Reading a Nanobody Interface on a VapC Toxin: Problems and Solutions

The target is a type II toxin-antitoxin system VapC family toxin from Spirosomataceae, and the sequence shown may be one domain of it. VapC toxins are typically nucleases that cut RNA.

The site is built mostly from helices, with a few loop residues. Tyr12 and Leu13 lead into the loop residues Ile14 and Glu15. Ser18, Asn21, Gln22 and Ile25 follow on one side, with Tyr28, Gln29, Ser32 and Lys33 beyond them. Asn59, Asp60, Thr63, Met64, Asp66, Gly67 and Leu68 form another stretch. The site therefore mixes greasy patches with acidic side chains.

The binder is a nanobody, a single antibody domain that makes most of its contacts through three loops, CDR1 to CDR3. Residues are numbered sequentially along each chain, not by an antibody scheme.

Target sequence: MIYFDTDVLINYLIEQDSVKNQKAIQLYQEASKNGVFFCSLLCLQEAAFVLARLKVSANDIKTMVDGLMTSQTVNYDVVNYRRAIELARKIGFQNINDCIHTALAETHCKELYTFNQSDFKKIQKHTQLK
Starting binder sequence: EVQLVESGGGLVEAGGSLRLSCVASGLTLSDFSMAWFRQVPGQEREFVSHIRMSDDSTYYADSVKGRFTISRDNAKNAMYLQMNELKPDDTAVYYCAATLTLSSEFYGDRLYAFWGQGTQVTVSS

In silico complex, binder last:
Amino acid sequence: MIYFDTDVLINYLIEQDSVKNQKAIQLYQEASKNGVFFCSLLCLQEAAFVLARLKVSANDIKTMVDGLMTSQTVNYDVVNYRRAIELARKIGFQNINDCIHTALAETHCKELYTFNQSDFKKIQKHTQLK
Amino acid sequence: EVQLVESGGGLVEAGGSLRLSCVASGLTLSDFSMAWFRQVPGQEREFVSHIRMSDDSTYYADSVKGRFTISRDNAKNAMYLQMNELKPDDTAVYYCAATLTLSSEFYGDRLYAFWGQGTQVTVSS
């Protein structure tokens, strides 16, 4: 499974940057055709909020997040949360959401896709993902 | 695993009708914007028709408007293209495609994440 972070999902759903949009479409297509696409309810929650701030209609947001859900889509649990806290203790609690994404990806996936490499470089030292 | 599978292509005389089907697995088709494209070998893919996610608004290329109708059946997880008054110029491989990308440029094949393998439509004179 491949964990798609919220930034990659937004770049697929909305064409704000044509280059990132085309890359996100390619990544989503390849992962979904191979049965390895993964996103969490945390990603969908964050995406819905960002899309609302970008003034995407409520009906479109609902359809988009429903369309990204799979039978593999899950929320984090207490085990994921405790792992995320250990990561955040090492890299800073200002990055807690990225730590939760990482903990979920460690549980369900082998890889994490992001367009924000600088934020994930700090976490990468403390995980075997990617 | 996501798959789109077209069917219903074949040989038909000019003026005839065909109904193409696209059945989806691994996705809920009603959550996606769906489109039909067609391609003649050696040419670029040409937009045919689009049905928009969320509100089912429909759009057609000028060359097929009034003759073709796009629709979907959410219970069967399927999309259809009803093609009436077929012309030899409608001869092509027809592809169904799906995306969640919201864009005013929905005529472009670059915006579609998923594609079927295609079904041949041949219209004889």
């Amino acid at each position: 499974m491949i964990y798609f972070d919220t930034d990659v999902l937004i770049n697929y759903l909305i064409e704000q940057d044509s280059v990132k949009n085309q890359k996100a479409i390619q990544l989503y297509q390849e992962a979904s055709k191979n049965g390895v696409f993964f996103c969490s309810l945390l990603c969908l929650q964050e995406a819905a909020f960002v899309l609302a701030r970008l003034k995407v209609s409520a009906n479109d947001i609902k359809t988009m997040v429903d369309g990204l859900m799979t039978s593999q889509t899950v929320n984090y649990d207490v085990v994921n949360y405790r792992r995320a806290i250990e990561l955040a203790r090492k890299i800073g609690f200002q990055n807690i959401n990225d730590c939760i994404h990482t903990a979920l990806a460690e549980t369900h996936c082998k890889e994490l896709y992001t367009f924000n490499q600088s934020d994930f470089k700090k976490i990468q030292k403390h995980t075997q993902l990617k | 695993e996501v798959q789109l599978v077209e069917s219903g292509g074949g040989l038909v005389e000019a003026g005839g009708s065909l109904r193409l089907s696209c059945v989806a697995s691994g996705l809920t088709l009603s959550d996606f914007s769906m489109a039909w494209f067609r391609q003649v070998p050696g040419q670029e893919r040409e937009f045919v028709s689009h049905i928009r996610m969320s509100d089912d608004s429909t759009y057609y290329a000028d060359s097929v408007k009034g003759r073709f109708t796009i629709s979907r059946d959410n219970a069967k997880n399927a999309m259809y293209l009803q093609m009436n008054e077929l012309k030899p110029d409608d001869t092509a491989v027809y592809y169904c495609a799906a995306t969640l990308t919201l864009s005013s440029e929905f005529y472009g094949d670059r915006l579609y994440a998923f594609w079927g393998q295609g079904t041949q439509v041949t219209v004889s004179s």

Every structure and every effect on binding here is computed, judged from how a structure prediction model rates the interface, and none is measured. Whether any of these designs really binds is unknown. Each variant is compared with the reference, the best design so far, which at first is the starting binder.

1. Problem: The variant carries S54D in CDR2 and T99S in CDR3. In the reference, Ser54 packs against target Asn59 and hydrogen-bonds to Asp60, while Thr99 only just reaches Tyr12. Is this variant worse at binding than the reference?
Solution: Yes, it is predicted to be far worse, so the reference stays. The model finds no placement it trusts, so new contacts cannot be read. One possible reason is that Asp54 brings a negative charge towards the target's Asp60, but the two replacements are not separated.

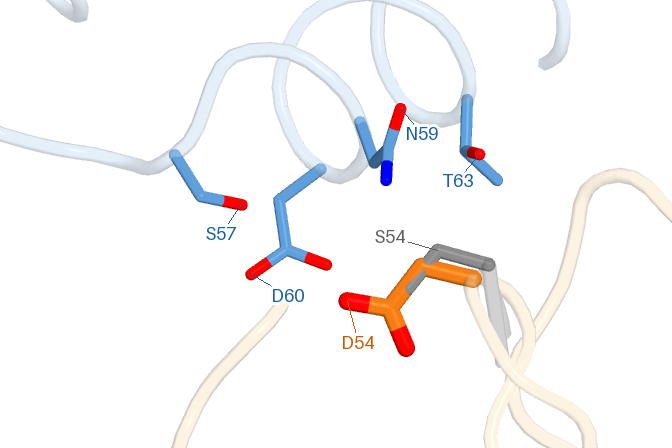
Close-up of S54D laid onto the earlier design's pose, with the old side chain in gray, the new one in orange and target residues Ser57, Asn59, Asp60 and Thr63 in blue. In every panel, a dashed line is a polar contact in that particular model; the text follows the consensus of the predictions, so the two can differ.

2. Problem: The replacement is L111H in CDR3. Leu111 lies at the edge of contact with target Glu15, Asn21, Gln22 and Ile25. Predict the direction in which L111H shifts affinity for the target.
Solution: Upward; the modelled affinity rises, and this variant becomes the reference. His111 hydrogen-bonds to Glu15 and packs against it, although the binder's Ser103 gives up its own hydrogen bond to Glu15. A polar side chain probably suits this acidic neighbor better than a greasy one.

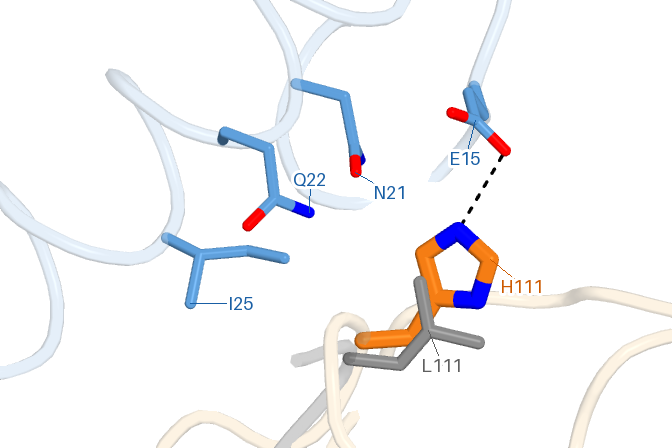
Close-up of L111H with target residues Glu15, Asn21, Gln22 and Ile25.

3. Problem: The variant combines D31N in CDR1 with L102M in CDR3. Asp31 packs on target Asp66 and Gly67, with its charge close to the like charge of Asp66. Leu102 pairs backbone to backbone with Leu13 and packs on Asp60 and Met64. Tell me plainly whether the pair helps or harms the binder's predicted binding.
Solution: It harms it, clearly but not drastically, and the reference stays. Asn31 keeps its packing without the like charge. Met102 keeps the backbone pairing and adds contacts with Ile14 and Val56. These contacts do not explain the loss.

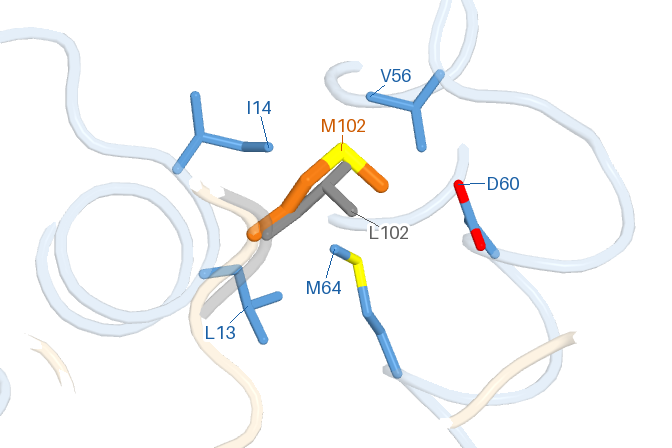
Close-up of L102M with target residues Leu13, Ile14, Val56, Asp60 and Met64.

4. Problem: Two CDR3 replacements come together, R110N and Y112F. Arg110 forms a salt bridge with target Glu15 and a backbone hydrogen bond to Gln22, while Tyr112 merely brushes Ile25. Is this a worse binder than the reference?
Solution: Yes, it is predicted to bind far worse, and the reference stays. Asn110 keeps the backbone bond and packs on Gln22, but the salt bridge is gone, and His111 no longer packs on Glu15. Phe112 touches Ile25 as lightly as before. Losing a positive charge beside Glu15 is a likely contributor, though the pair is untested apart.

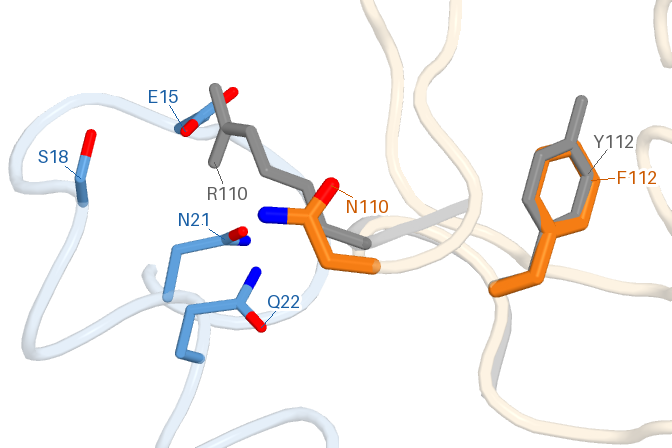
Close-up of R110N and Y112F with target residues Glu15, Ser18, Asn21 and Gln22.

5. Problem: The single replacement is Y112K in CDR3, at the same tyrosine that lightly touches target Ile25. Is the Y112K variant worse at binding than the reference?
Solution: Yes, it is predicted to be far worse, and the reference stays. The model gives no reliable placement, so the new contacts are unknown. Lysine swaps an aromatic ring for a flexible charged chain, which may sit poorly near greasy Ile25. The size of the drop is more than Tyr112's faint contact would suggest.

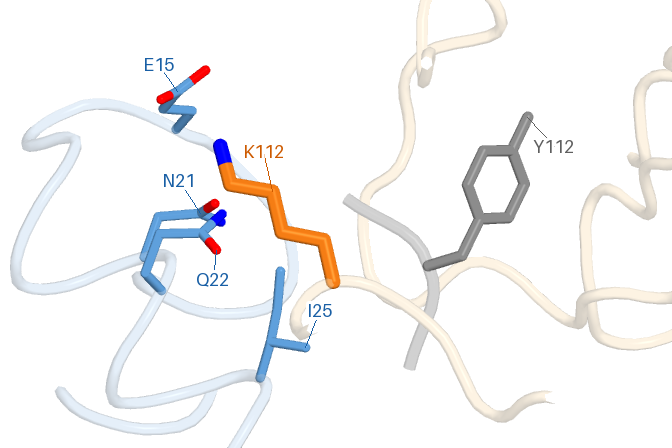
Close-up of Y112K laid onto the earlier design's pose, with target residues Glu15, Asn21, Gln22 and Ile25.

6. Problem: The variant carries L100F and L102Y in CDR3. Leu100 makes a backbone hydrogen bond to target Tyr12 and packs on Tyr12, Leu13, Gly67 and Leu68. Leu102 pairs with the backbone of Leu13 and packs on Asp60 and Met64. Predict the direction in which the pair shifts affinity.
Solution: Downward; affinity is predicted to drop sharply, and the reference stays. The interface is not modelled with confidence. Both new side chains are larger aromatics, and the space filled by the leucines may not admit them.

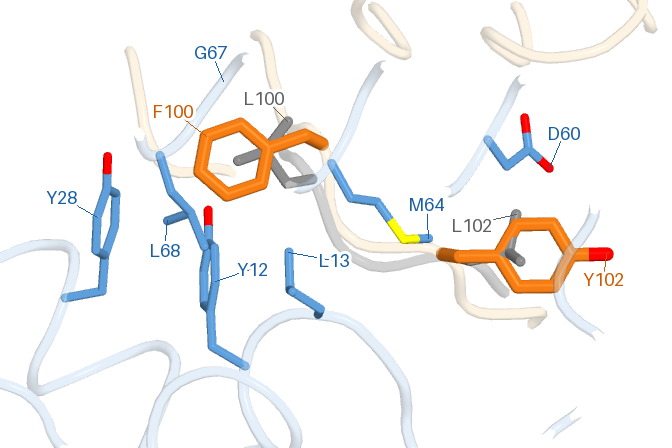
Close-up of L100F and L102Y with target residues Tyr12, Leu13, Tyr28, Asp60, Met64, Gly67 and Leu68.

7. Problem: The variant combines M34T in CDR1 with S54G in CDR2. Met34 has no steady contact with the target, while Ser54 packs on Asn59 and hydrogen-bonds to Asp60. Tell me plainly whether the pair helps or harms predicted binding.
Solution: It helps, and the variant becomes the reference. Thr34 still makes no steady contact. Gly54 gives up the serine's contacts and makes a backbone hydrogen bond to Asn59 instead. The contacts do not clearly account for the gain, nor show which replacement brings it.

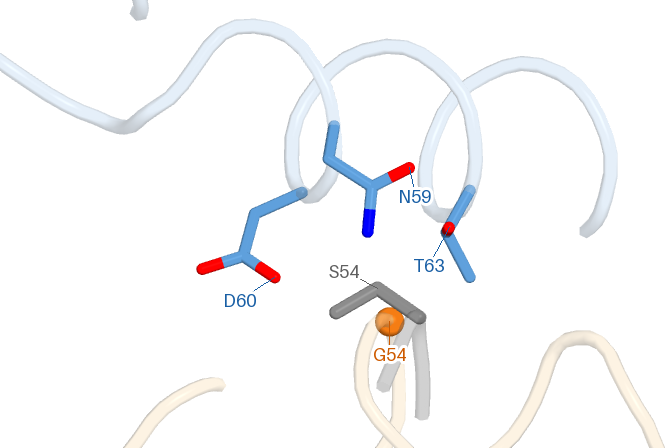
Close-up of S54G with target residues Asn59, Asp60 and Thr63.

8. Problem: Two CDR2 replacements arrive together, R52Q and G54D. Arg52 forms a salt bridge with target Asp60, and Gly54 makes a backbone hydrogen bond to Asn59. Is this a worse binder than the reference?
Solution: Yes, the model has it binding far worse, and the reference stays. Gln52 makes no steady contact. Asp54 packs on Asp60 but sets a like charge beside it, while the binder's Leu102 gains packing there. Removing a positive charge and adding a negative one near Asp60 is the likely trouble, with the shares unknown.

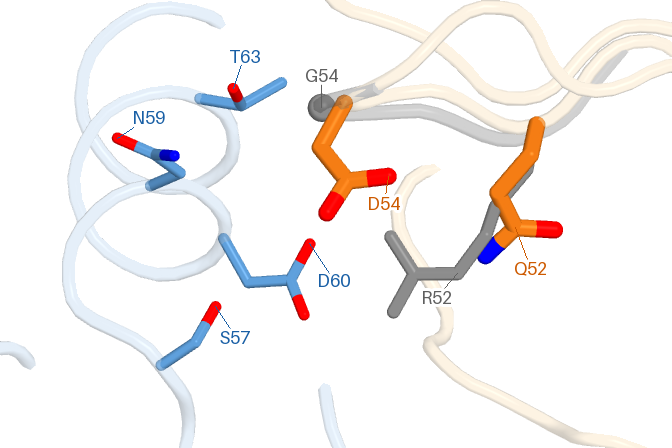
Close-up of R52Q and G54D with target residues Ser57, Asn59, Asp60 and Thr63.

9. Problem: The replacement is D55N in CDR2. Asp55 sits at the margin of the interface, only just reaching target Asn59. Is the D55N variant worse at binding than the reference?
Solution: No, the two are predicted to be comparable, and the reference stays. Asn55 reaches Asn59 just as faintly, and Leu102 picks up packing on Asp60. With so little contact before or after, a small effect is unsurprising.

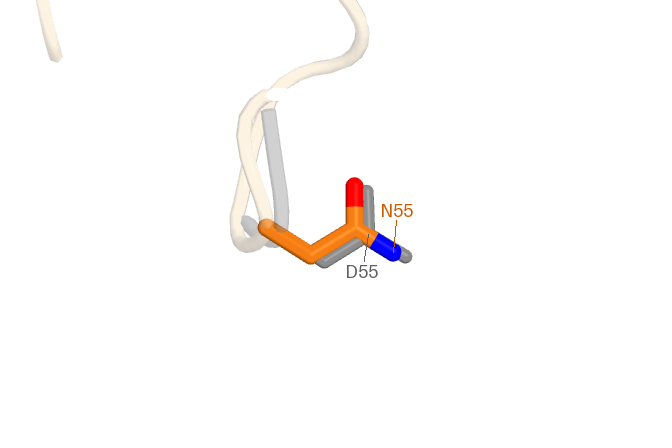
Close-up of D55N, where no target residue is close enough to be drawn.

10. Problem: The variant carries M53I and G54H in CDR2. Met53 packs on target Thr63 and Met64, and Gly54 makes its backbone hydrogen bond to Asn59. Predict the direction in which the pair shifts affinity.
Solution: Downward, and by a large margin in the prediction; the reference stays. Ile53 keeps Thr63 but loses Met64. His54 gains packing and hydrogen bonds around Asn59, Asp60 and Thr63, yet Arg52 loses its salt bridge with Asp60. The bulkier residue at 54 may disturb that bridge, so added contacts need not mean a better interface.

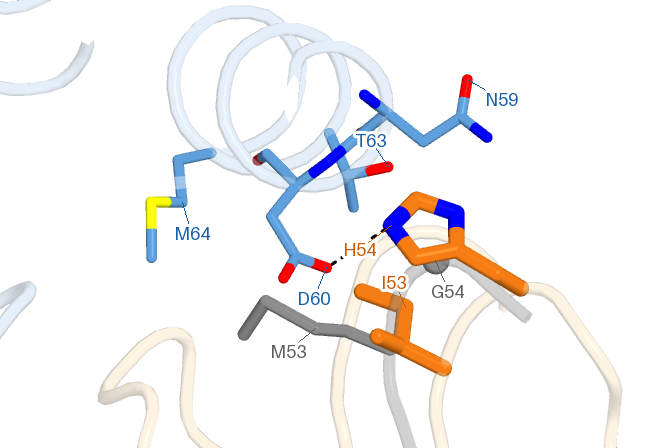
Close-up of M53I and G54H with target residues Asn59, Asp60, Thr63 and Met64.

11. Problem: The variant pairs R110L with F114G, both in CDR3. Arg110 has a salt bridge with target Glu15, a hydrogen bond to Ser18 and a backbone hydrogen bond to Gln22. Phe114 packs on Tyr28, Gln29, Ser32 and Lys33. Tell me plainly whether the pair helps or harms predicted binding.
Solution: It harms it badly, and the reference stays. No dependable pose emerges. Leucine cannot supply a charge for Glu15, and glycine has no side chain to replace the ring of Phe114, so either loss could matter.

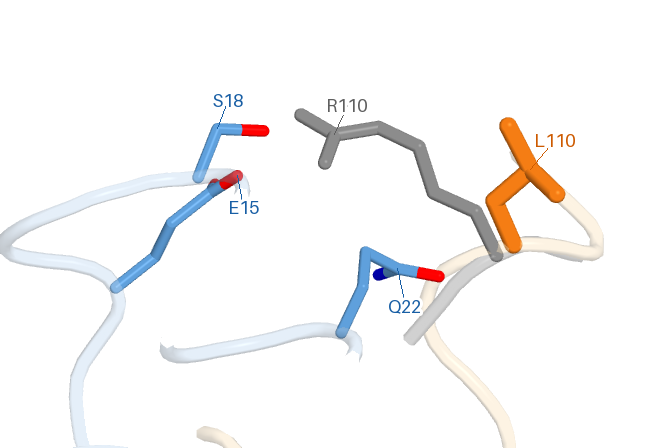
Close-up of R110L laid onto the earlier design's pose, with target residues Glu15, Ser18 and Gln22.

12. Problem: The variant carries D31V in CDR1 and A113L in CDR3. Asp31 packs on target Asp66 and Gly67, close to the like charge of Asp66. Ala113 packs on Tyr12 and makes a backbone hydrogen bond to Gln29. Is this a worse binder than the reference?
Solution: Yes, it is predicted to bind far worse, and the reference stays. The model leaves the new contacts unresolved. Leucine is much larger than alanine and may crowd the spot beside Tyr12, but D31V could also contribute.

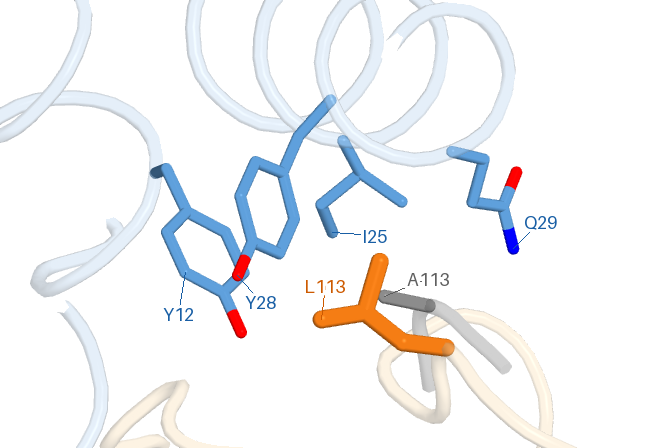
Close-up of A113L with target residues Tyr12, Ile25, Tyr28 and Gln29.

13. Problem: Two neighbors in CDR3 change, L100V and T101W. Leu100 packs on target Tyr12, Leu13, Gly67 and Leu68 and makes a backbone hydrogen bond to Tyr12. The side chain of Thr101 hydrogen-bonds to the backbone of Tyr12. Is this variant worse at binding than the reference?
Solution: Yes, far worse by prediction, and the reference stays. The pose is too uncertain to list contacts. Valine is smaller than leucine and tryptophan far bulkier than threonine, so both fits are probably upset.

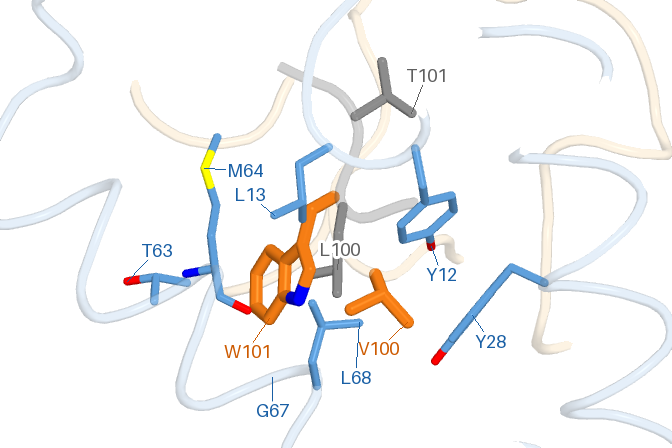
Close-up of L100V and T101W with target residues Tyr12, Leu13, Tyr28, Thr63, Met64, Gly67 and Leu68.

14. Problem: The variant carries L100I and L102P in CDR3. Leu100 has the contacts just described, and Leu102 pairs with the backbone of target Leu13 and packs on Met64. Predict the direction in which the pair shifts affinity.
Solution: Downward; a large drop is expected, and the reference stays. Again the model commits to no pose. Proline is generally poor at backbone pairing, which may cost the link to Leu13, while the share due to L100I is unknown.

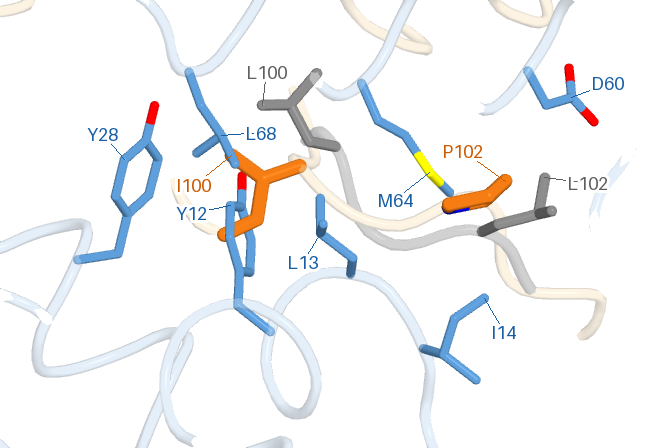
Close-up of L100I and L102P laid onto the earlier design's pose, with target residues Tyr12, Leu13, Ile14, Tyr28, Asp60, Met64 and Leu68.

15. Problem: The variant joins G54L in CDR2 with L100Y in CDR3. Gly54 makes a backbone hydrogen bond to target Asn59, and Leu100 packs among Tyr12, Leu13, Gly67 and Leu68. Tell me plainly whether the pair helps or harms predicted binding.
Solution: It harms it severely, and the reference stays. The new contacts cannot be trusted. Both replacements add bulk where the reference fits closely, which may be the problem, though neither is tested alone.

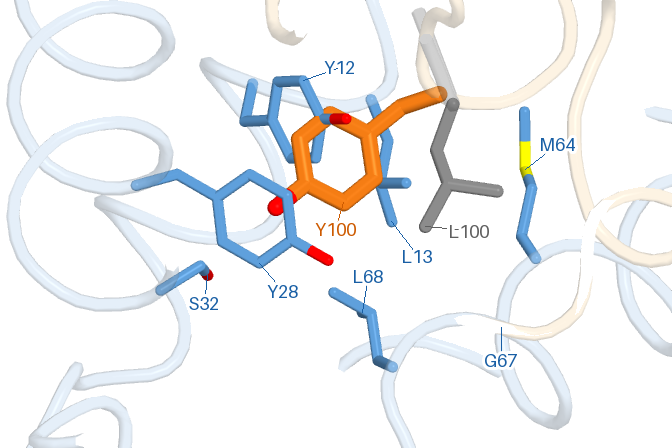
Close-up of L100Y laid onto the earlier design's pose, with target residues Tyr12, Leu13, Tyr28, Ser32, Met64, Gly67 and Leu68.

16. Problem: The variant carries D31N in CDR1 and M53L in CDR2. Asp31 packs on target Asp66 and Gly67 with its charge near that of Asp66, and Met53 packs on Thr63 and Met64. Is this a worse binder than the reference?
Solution: No, it is predicted to bind better, and it becomes the reference. Asn31 keeps its packing without the like charge. Leu53 keeps its contacts and adds Asp60. Elsewhere, Thr99 gains a hydrogen bond to Tyr12 and Leu102 packs on Asp60. Relief of repulsion near Asp66 may help, but the credit is shared.

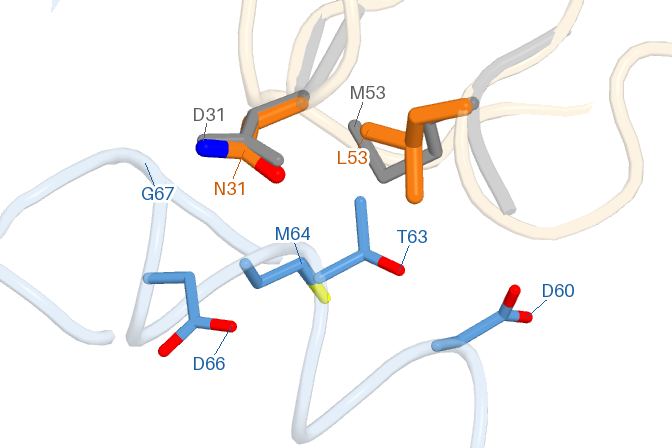
Close-up of D31N and M53L with target residues Asp60, Thr63, Met64, Asp66 and Gly67.

17. Problem: The variant carries T101F and H111K in CDR3. The side chain of Thr101 hydrogen-bonds to the backbone of target Tyr12, while His111 hydrogen-bonds to Glu15 and packs on it. Is this variant worse at binding than the reference?
Solution: Yes, it is predicted to be far worse, and the reference stays. Phe101 packs on Tyr12, Ile14, Glu15 and Asn21, and Lys111 gains a salt bridge with Glu15 and a hydrogen bond to Asn21. Meanwhile, the binder's Glu1 and Val2 lose contacts with Lys33 and Ser32, and Leu53 loses Met64. Those losses may outweigh the local gains, but the contacts do not settle it.

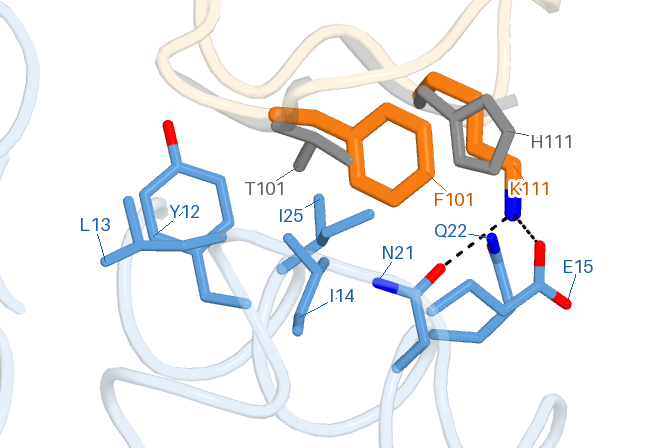
Close-up of T101F and H111K with target residues Tyr12, Leu13, Ile14, Glu15, Asn21, Gln22 and Ile25.

18. Problem: The variant carries N31R in CDR1 and L102H in CDR3. Asn31 packs on target Asp66 and Gly67. Leu102 pairs with the backbone of Leu13 and packs on Asp60 and Met64. Predict the direction in which the pair shifts affinity.
Solution: Downward; predicted affinity falls steeply, and the reference stays. Arg31 keeps its packing and hydrogen-bonds to the backbone of Asp66. His102 keeps the backbone pairing, packs on Ile14 and Met64, and hydrogen-bonds to Asp60. Glu1 and Val2 again lose their contacts with Lys33 and Ser32. The local contacts look adequate, so the size of the drop is not explained.

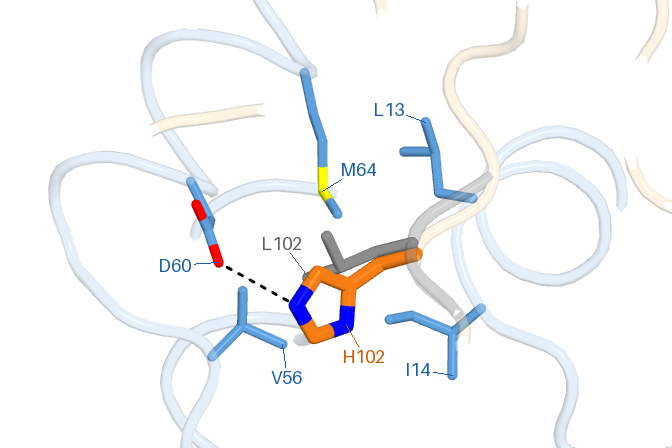
Close-up of L102H with target residues Leu13, Ile14, Val56, Asp60 and Met64.

The best design is therefore the reference carrying D31N, M34T, M53L, S54G and L111H, and it is predicted to bind far better than the starting binder.

Final binder sequence: EVQLVESGGGLVEAGGSLRLSCVASGLTLSNFSTAWFRQVPGQEREFVSHIRLGDDSTYYADSVKGRFTISRDNAKNAMYLQMNELKPDDTAVYYCAATLTLSSEFYGDRHYAFWGQGTQVTVSS

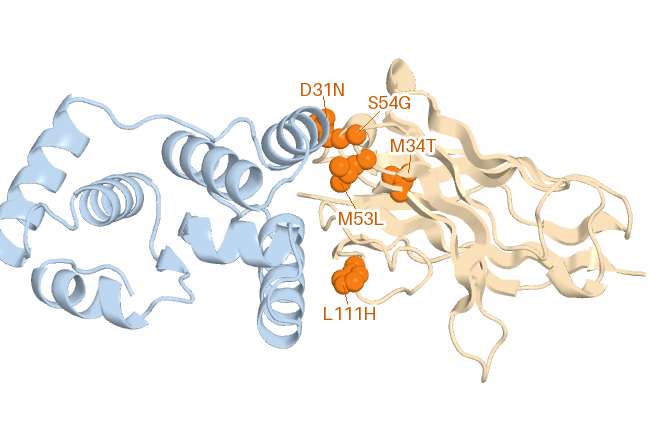
The whole final complex, with the target in pale blue, the binder in pale orange and the side chains that differ from the start as orange spheres.

What does this target want from a binder? The predictions favor a CDR3 that lies along Tyr12, Leu13 and Glu15. At position 100 they favor leucine: Phe, Val, Ile and Tyr all appear in variants that fare far worse, though always with a partner. Leucine also looks best at 102, where Met accompanies a plain loss and Tyr, Pro and His large ones. Threonine at 101 is worth keeping, since Phe and Trp both come with large losses.

Near Glu15, the predictions favor arginine at 110 and histidine at 111. Only the histidine is supported by a replacement made alone. Tyr112 deserves care despite its faint contact, because Y112K alone is heavily penalized. Small Ala113 and aromatic Phe114 also seem worth keeping, on the thinner evidence of one paired variant each.

Around Asp60, the best design keeps positive Arg52 and places leucine at 53 and glycine at 54. Asp, His and Leu at 54 all appear in far worse variants, so bulk or negative charge there is a risk. Beside Asp66, uncharged Asn31 belongs to the best design, but it also appears in a losing pair, so its own effect remains open. Position 55 tolerates Asp or Asn about equally.

The broad lesson is to meet the target's acids with positive or polar side chains, avoid adding negative charge beside them, and keep the closely fitted leucines. A longer list of contacts does not by itself promise a better predicted binder.